Student: How does a nanobody grip a surface where acidic side chains lie among aromatic rings and methionines? It has to cover the greasy parts without stranding charges away from water. The target is a virulence factor domain-containing protein, possibly just one domain of it.

Target sequence: MINIKIMYWKEIPVQILVEDSCIKRSVELDQRFQQAVDSIAMFDGSMGTDAYLDGWQWIESKSNMTLEIAIDKLTKYYNEGVPDNFVSNIRDQIKNGSRNESPGSIEKWINHDKPI

Starting nanobody: QVQLQESGGGLVQPGGSLRLSCAASGSIFYFIAMGWYRQTPGNQRELVATITFAGTTYYADSLKGRFTISRENAENTVYLQMNSLKPEDTAIYYCKYAPVTDDVPLSRYWGQGTQVTVSS

The two are predicted to dock like this:
């Protein structure tokens, strides 16, 4: 049994932490996710306010996968699965009032099953 | 638990410079996004500068050109270089890390603050 933590800024995933009784391993997702956070925070007015800093959270879950398998599957799920245009999609949602800021909301744009 | 320690404050004459630092210890931070804030007596804390995980910086409009935020990822430390200091910059300066882990209220991840006093 391993513990999995995914770091989000609002709906945008940026980092994966996996831990068991022995070791803890952290992996950053592709740079495009952090760049998306900066871009959206500028666009939605969060940058320079408490909303930017308050938008960060860990989402925890558990898994029976091994630590190495969990890291491999989760990084591929986000890095390869999130469409290249997801930042434009979020901006469109902001403009039309349909944005869901909750962690997990952009995963509907990934056409693979989540490994956890 | 996360502990934040600000340092580098002190007394300086108008036009002088100070470099503040904020070091995080205790809990493991898996990314570094920080803000520097300042507070004068009787007022709320105001944002001074933010540095994002990707390294993008933001400054309050009244401070542009005089202050520089930077970070040293290997040491989980963020710096605020303050130049051309004015008496109105006199305040207690606090740092705030994001994210806040576990069930600790966000306000508990403020440091104790470091006093900056600008006077002749």
């Amino acid at each position: 049994m391993i513990n999995i933590k995914i770091m989000y800024w609002k709906e945008i995933p940026v980092q994966i932490l996996v831990e068991d009784s022995c070791i803890k391993r952290s992996v950053e997702l592709d740079q495009r996710f952090q760049q998306a956070v900066d871009s959206i925070a500028m666009f939605d007015g969060s940058m320079g306010t408490d909303a930017y800093l308050d938008g960060w959270q860990w989402i925890e879950s558990k898994s029976n996968m091994t630590l190495e398998i969990a890291i491999d599957k989760l990084t591929k799920y986000y890095n390869e699965g999130v469409p290249d245009n997801f930042v434009s999609n979020i901006r469109d949602q902001i403009k039309n009032g349909s944005r869901n800021e909750s962690p997990g909301s952009i995963e509907k744009w990934i056409n693979h099953d989540k490994p956890i | 638990q996360v502990q934040l320690q600000e340092s580098g404050g002190g007394l300086v004459q108008p036009g002088g410079s100070l470099r503040l630092s904020c070091a995080a210890s205790g809990s493991i931070f898996y990314f570094i996004a920080m803000g520097w804030y300042r507070q004068t007596p009787g007022n709320q804390r105001e944002l001074v500068a933010t540095i994002t995980f990707a390294g993008t910086t933001y400054y309050a409009d009244s401070l542009k050109g005089r202050f520089t935020i930077s970070r040293e990822n290997a040491e989980n430390t963020v710096y605020l270089q303050m130049n051309s200091l004015k008496p109105e910059d006199t305040a207690i300066y606090y740092c705030k890390y994001a994210p806040v882990t576990d069930d600790v209220p966000l306000s508990r991840y403020w440091g104790q603050g470091t006093q900056v006093t600008v006077s002749s």

Tutor: The structures and binding changes here are all computed, not measured. Numbering runs sequentially along each chain, and residues are the binder's unless labelled as the target's. Each variant is compared with the template, the best design so far.

Student: In the CDR1 loop, Tyr30 rests on target Gln15 and Ser26. In CDR2, Phe53 meets target Glu28 and Gln34, and Tyr58 covers target Met47 and Gly48. What are p.Tyr30Arg, p.Phe53Ile and p.Tyr58Ala together predicted to do?

Tutor: Predicted binding is about unchanged, so the template stays. Arg30 finds no lasting partner, Ile53 meets target Met7 and Trp56, and Ala58 keeps target Met47. New packing by Ile28 and Phe29 may offset the lost rings.

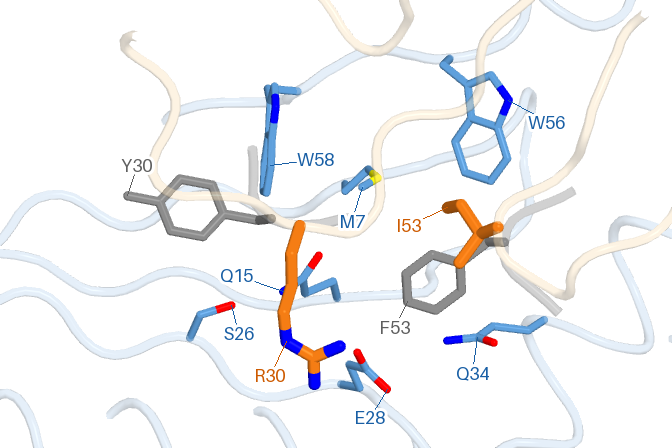
The substitutions p.Phe53Ile and p.Tyr30Arg, old side chains gray and new ones orange, with target residues including Met7, Gln15 and Trp56 in blue. The close-ups each come from a single predicted structure, whose polar contacts are dashed; only those that persist from model to model count as bonds in the text.

Student: Claim: p.Tyr30Phe alone, at that contact with target Gln15 and Ser26, makes a better predicted binder. Agree or disagree?

Tutor: Agree, it is predicted to bind far better and becomes the template. Phe30 keeps target Gln15, the pose shifts, and Arg108 replaces Lys96 in a salt bridge with target Asp54. Removing the hydroxyl may let the whole interface settle more favorably.

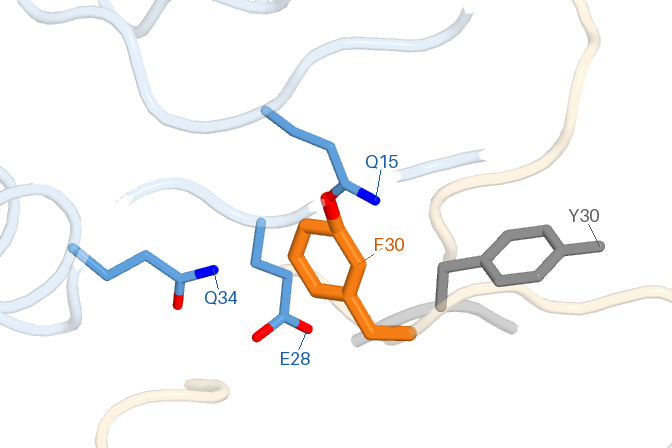
The substitution p.Tyr30Phe with target Gln15, Glu28 and Gln34.

Student: Ala33 grazes target Tyr52 and Leu53. In CDR3, Val104 grazes target Trp58 and Glu60, while Leu106 lies against target Met7, Trp56 and Trp58. Do p.Ala33Ile, p.Val104Tyr and p.Leu106Ser help, or are they a liability?

Tutor: They are a large predicted liability. Ile33 reaches target Leu53, but Tyr104 holds nothing steadily and Ser106 abandons the methionine and tryptophans. Losing that hydrophobic cover is a plausible cause.

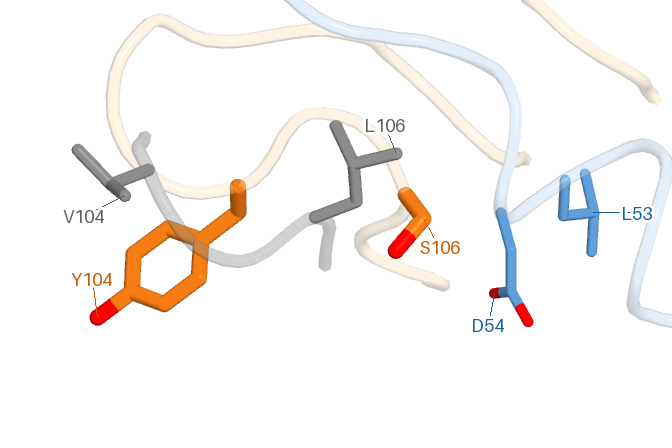
The substitutions p.Leu106Ser and p.Val104Tyr with target Leu53 and Asp54.

Student: Phe53 and Ala54 both touch target Gln34. Asp102 pairs with target Lys24 and has a backbone hydrogen bond to target Lys5. Should I expect p.Phe53Ser, p.Ala54Leu and p.Asp102Thr to keep, gain or lose binding?

Tutor: Expect a loss. In a shifted pose, Leu54 adds target Gln31 and Thr102 meets target Trp58, but Ser53 makes little contact. Losing the ring, the salt bridge and Thr52's hydrogen bond to target Asp38 could each contribute.

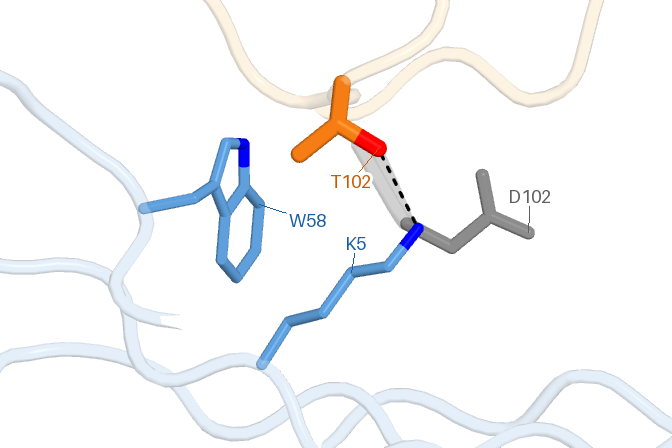
The substitution p.Asp102Thr with target Lys5 and Trp58.

Student: True or false: p.Val104Asp, replacing a valine that only brushes target Trp58 and Glu60, boosts predicted affinity.

Tutor: False; predicted affinity goes down. Asp104 has no stable partner, though Pro105 gains target Trp58. Repulsion from target Glu60 is conceivable, but the contacts don't establish a cause.

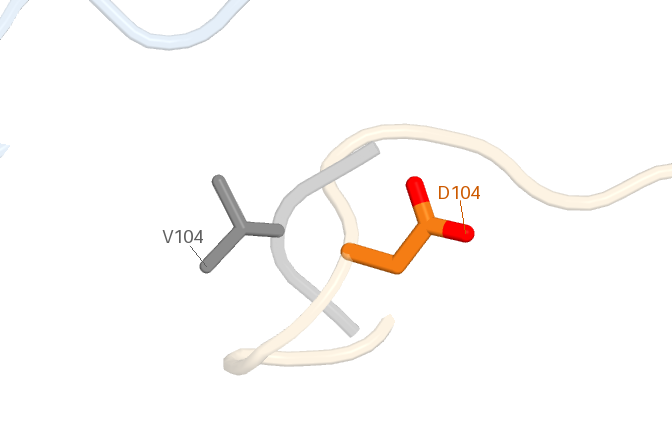
The substitution p.Val104Asp, with no target residue close enough to draw.

Student: Thr52 hydrogen-bonds to target Asp38 and nestles against target Met47 and Tyr52. Phe30 touches target Gln15, and Asp102 target Lys5 and Lys24. What follows from p.Phe30Tyr, p.Thr52Trp and p.Asp102Gln?

Tutor: Predicted binding becomes far weaker, with no reliable pose to inspect. Tryptophan may be too bulky for threonine's place, but this variant also removes a charge and reverses the favorable change at position 30.

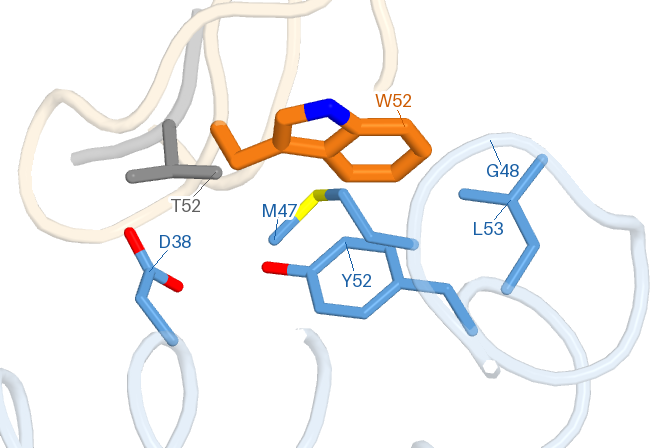
The substitution p.Thr52Trp with target Asp38, Met47 and Tyr52.

Student: Phe53 lies on target Glu28 and Gln34, Ala54 shares that glutamine, and Asp103 has a backbone hydrogen bond to target Trp58. Would you agree that p.Phe53Asp, p.Ala54Asp and p.Asp103Asn improve the design?

Tutor: No, it is predicted to bind far worse, and its placement is uncertain. New carboxylates near target Glu28 and Asp38 would probably be repelled.

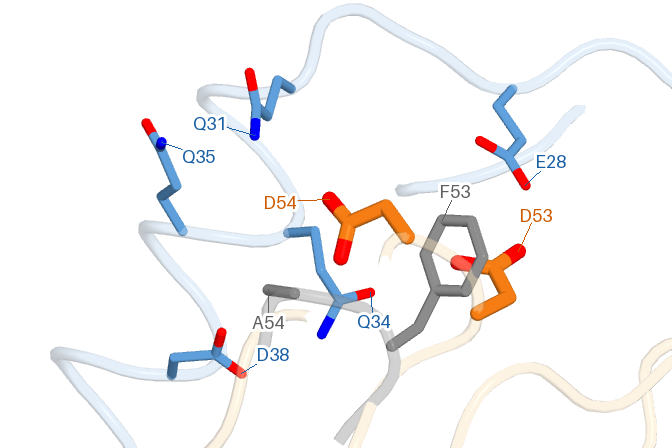
The substitutions p.Phe53Asp and p.Ala54Asp with target Glu28, Gln34 and Asp38.

Student: Ile32 sits against target Tyr52 and Trp56, Phe30 against target Gln15, and Val104 skims target Trp58. Are p.Phe30Asn, p.Ile32Leu and p.Val104Met an improvement or a liability?

Tutor: A large liability in the predictions. The pose moves, Asn30 only grazes target Glu28, and neither Leu32 nor Met104 keeps a contact. Isoleucine's branching may suit the aromatic patch, though its role isn't isolated.

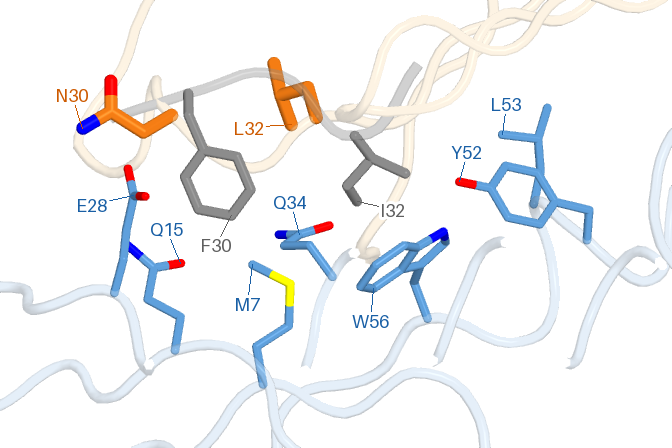
The substitutions p.Ile32Leu and p.Phe30Asn with target Gln15, Tyr52 and Trp56.

Student: Ala33 lightly touches target Tyr52 and Leu53, Ala54 meets target Gln34, and Val104 skims target Trp58. Are p.Ala33Gly, p.Ala54Leu and p.Val104Asp expected to keep, gain or lose binding?

Tutor: They are expected to gain it, and all three enter the template. With the pose shifted, Leu54 spans target Gln31, Gln34 and Gln35, Gly33 also brushes target Trp56, and Asp104 has no steady partner. Since p.Val104Asp alone is unfavorable, the benefit probably comes from leucine's reach along the helix, glycine's flexibility, or both.

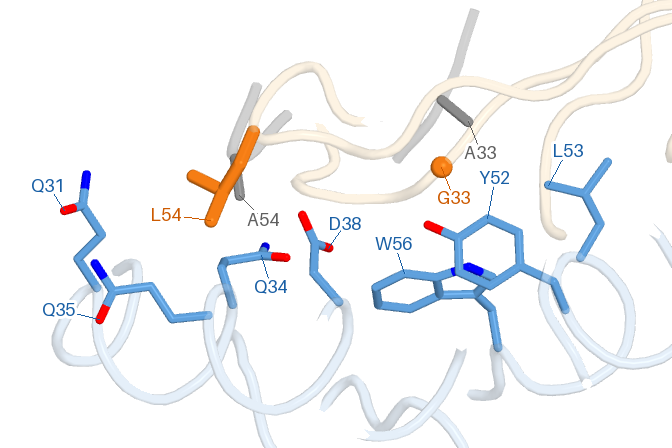
The substitutions p.Ala54Leu and p.Ala33Gly with target Gln31, Gln34, Gln35 and Trp56.

Student: Gly35, at the end of CDR1, scarcely reaches target Leu53. True or false: p.Gly35Lys raises computed affinity.

Tutor: False; computed affinity falls sharply, and no dependable pose emerges. There is probably too little room here for a long, charged side chain.

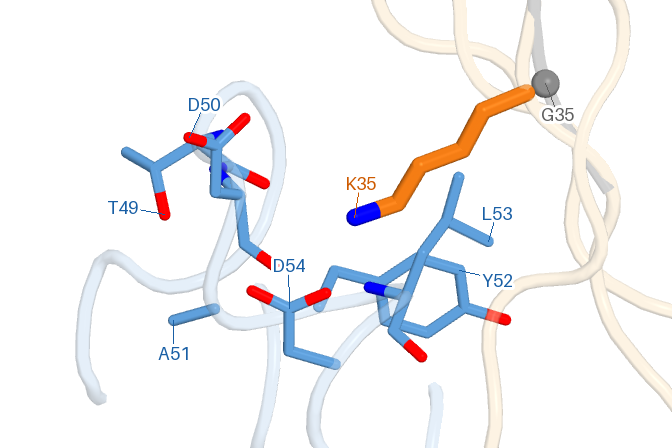
The substitution p.Gly35Lys with target Asp50, Leu53 and Asp54.

Student: Ile51 grazes target Tyr52, Thr56 hydrogen-bonds to target Asp38, and Lys96 again pairs with target Asp54 in this template. What consequence do p.Ile51Thr, p.Thr56Arg and p.Lys96Arg have?

Tutor: Modelled binding becomes much weaker. Yet Arg56 forms a salt bridge with target Asp38, and Arg96 with target Asp50 and Asp54, while Thr51 stays marginal. The contacts don't readily explain the loss, although salt bridges need not repay the cost of taking charges out of water.

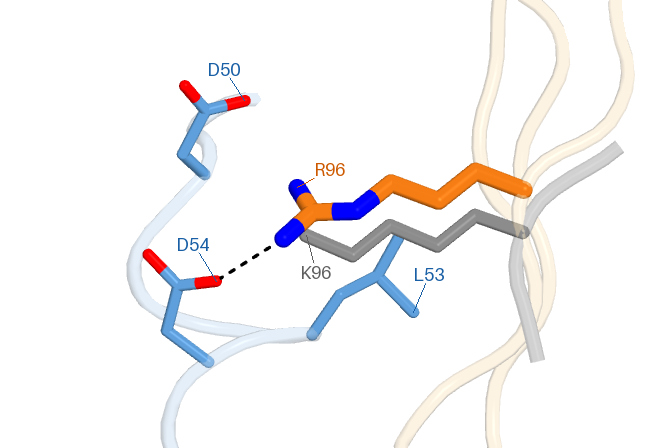
The substitution p.Lys96Arg with target Asp50, Leu53 and Asp54.

Student: Phe31 makes backbone hydrogen bonds to target Gln15 and Gln34, as Val100 does to target Trp58, and Thr52 bonds to target Asp38. Claim: p.Phe31Lys, p.Thr52Lys and p.Val100Asp improve on the template. Agree?

Tutor: Disagree; predicted binding is far worse, with no trustworthy pose. Putting charges where Phe31 and Thr52 fit against the target may be costly, even with acids nearby.

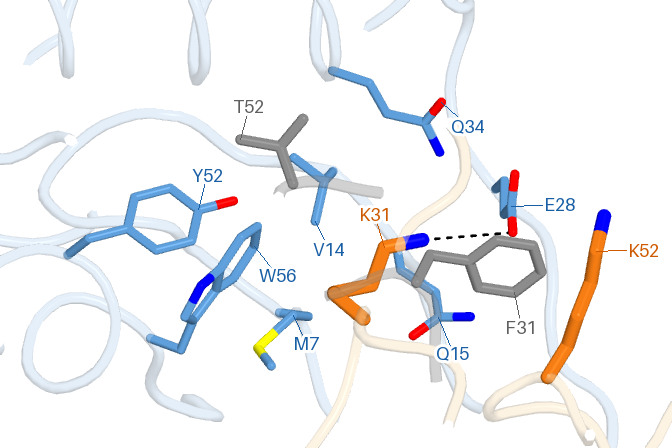
The substitutions p.Phe31Lys and p.Thr52Lys with target Gln15, Glu28 and Tyr52.

Student: Phe29 has a backbone hydrogen bond to target Gln15, and Pro99 has one to target Trp58, where Phe30 now rests. Do p.Phe29Ser, p.Phe30Lys and p.Pro99Leu help or hurt?

Tutor: Neither; the prediction is about neutral, and the template stays. Ser29 and Leu99 disengage as the pose shifts, while Lys30 hydrogen-bonds to target Gln15 and pairs with target Glu28. Gains and losses may cancel.

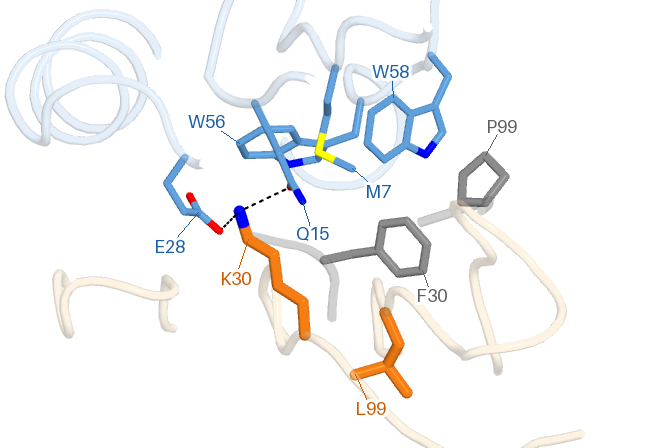
The substitutions p.Phe30Lys and p.Pro99Leu with target Gln15, Glu28 and Trp58.

Student: Gly33 skims target Tyr52, Leu53 and Trp56, Phe53 touches target Gln34, and Thr56 contacts target Asp38 and Met42. Is binding expected to hold, rise or fall with p.Gly33Lys, p.Phe53Trp and p.Thr56Tyr?

Tutor: It is expected to fall steeply, and the binder can't be placed with confidence. All three residues grow, so crowding is a reasonable guess.

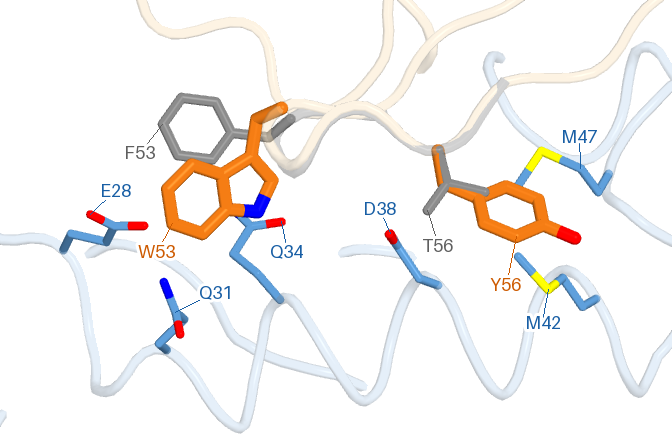
The substitutions p.Phe53Trp and p.Thr56Tyr with target Gln34, Asp38 and Met42.

Student: Phe30 rests on target Trp58, Met34 hardly reaches target Leu53, and Ser107 in CDR3 has no regular partner. True or false: p.Phe30Lys, p.Met34Ala and p.Ser107Arg boost predicted affinity.

Tutor: True, predicted affinity goes up, and this becomes the template. None of the new residues makes a firm contact, but the pose shifts and Thr50 engages target Met47 and Tyr52. The benefit may be indirect, through loop positioning or added positive charge near an acidic surface.

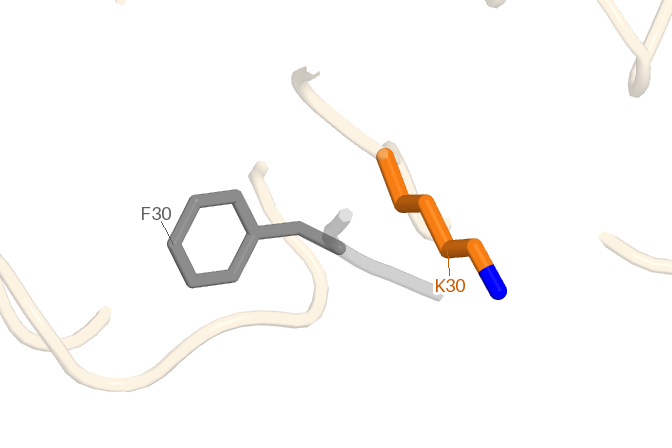
The substitution p.Phe30Lys, with no target residue close enough to draw.

Student: Phe29 now has no lasting contact with the target. Claim: p.Phe29Ser makes a better predicted binder. Agree or disagree?

Tutor: Disagree; it's predicted to be about equal, so the template stays. Ser29 is just as unengaged, suggesting that the ring contributes little in this pose.

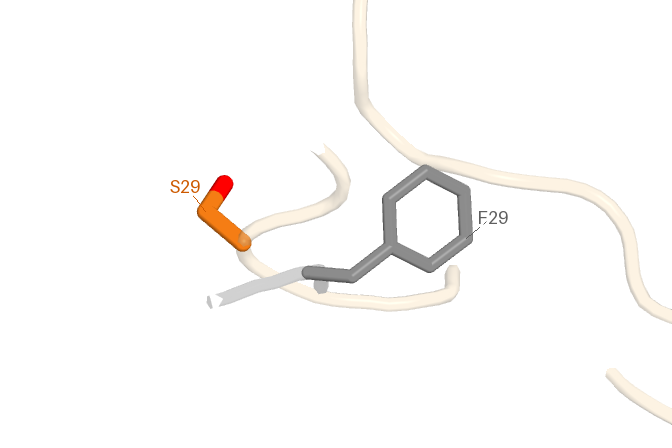
The substitution p.Phe29Ser, with no target residue within drawing range.

Student: Arg108 in CDR3 hydrogen-bonds to the backbone of target Leu53, Asp54 and Trp56. Is p.Arg108Pro an improvement or a liability?

Tutor: Neither; computed binding is about level, and the template stands. Pro108 loses those bonds, but Lys30 pairs with target Glu28, Leu54 reaches target Asp38, and Phe53 gains a backbone hydrogen bond to target Tyr52. These may compensate.

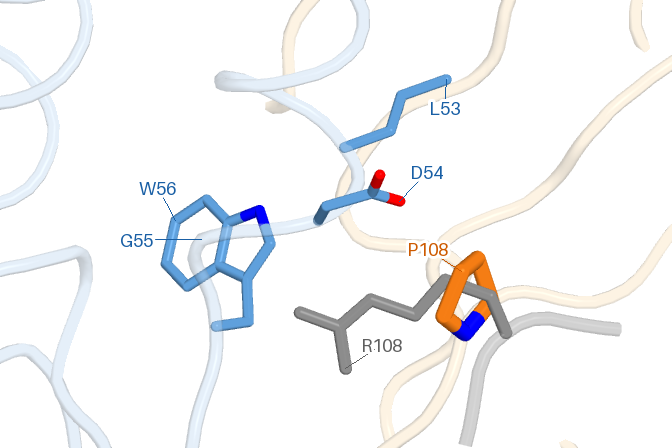
The substitution p.Arg108Pro with target Leu53, Asp54, Gly55 and Trp56.

Student: Gly35 brushes target Leu53, Thr52 bonds to target Asp38, and Thr101 grazes target Trp58. Are p.Gly35Arg, p.Thr52Ile and p.Thr101Ser expected to keep, gain or lose binding?

Tutor: They are expected to lose a great deal. Arg35 reaches the backbone of target Thr49, Ser101 has no steady contact, and Lys96 loses its salt bridge. Ile52 keeps threonine's packing but lacks its hydroxyl. That lost hydrogen bond and crowding at position 35 are both plausible causes.

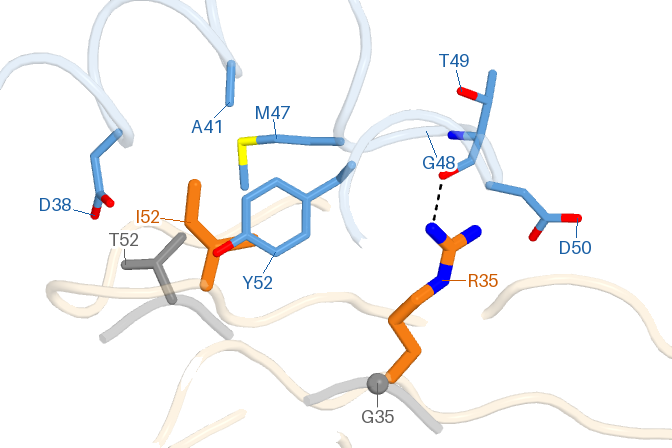
The substitutions p.Thr52Ile and p.Gly35Arg with target Asp38, Met47, Thr49 and Tyr52.

Student: Which design comes out best overall?

Tutor: The one carrying p.Tyr30Lys, p.Ala33Gly, p.Met34Ala, p.Ala54Leu, p.Val104Asp and p.Ser107Arg. It is predicted to bind far better than the start, with a confidently modelled interface.

Final sequence: QVQLQESGGGLVQPGGSLRLSCAASGSIFKFIGAGWYRQTPGNQRELVATITFLGTTYYADSLKGRFTISRENAENTVYLQMNSLKPEDTAIYYCKYAPVTDDDPLRRYWGQGTQVTVSS

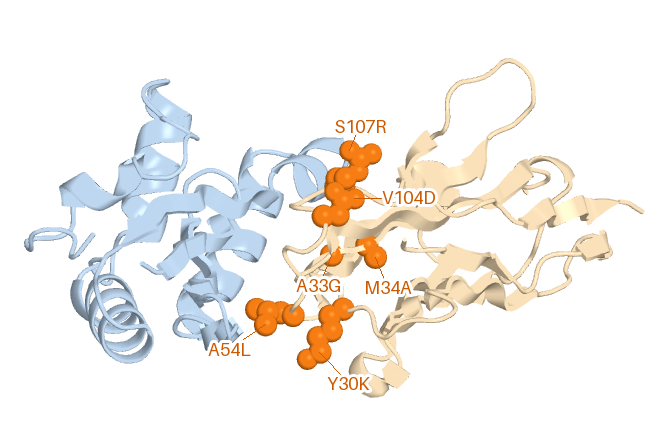
The whole final complex, target pale blue and binder pale orange, with side chains that differ from the start as orange spheres.

Student: So what does this target want from a binder?

Tutor: The predictions favor small hydroxyl-bearing residues, Thr52 and Thr56, facing target Asp38, with Thr50 and Tyr58 against target Met47. They favor hydrophobic Phe53 and Leu54 around target Gln34, and Ile32 and Ala98 on target Trp56. The target's charges find specific partners: Tyr37 for target Asp50, Lys96 for target Asp54, and Asp102 for target Lys5 and Lys24. Positions 29 and 108 each tolerate a very different residue, while position 30 seems to act through the pose.

They disfavor long, charged side chains at position 35. With less certainty, because those substitutions come in groups, they also disfavor bulk at 33, replacing Thr52 or Thr56, acids at 53 and 54, and trading Leu106 for a small polar residue. Positive charge appears acceptable at the edge of this acidic site, but where the fit is close, the predictions favor preserving shape and hydrogen bonds.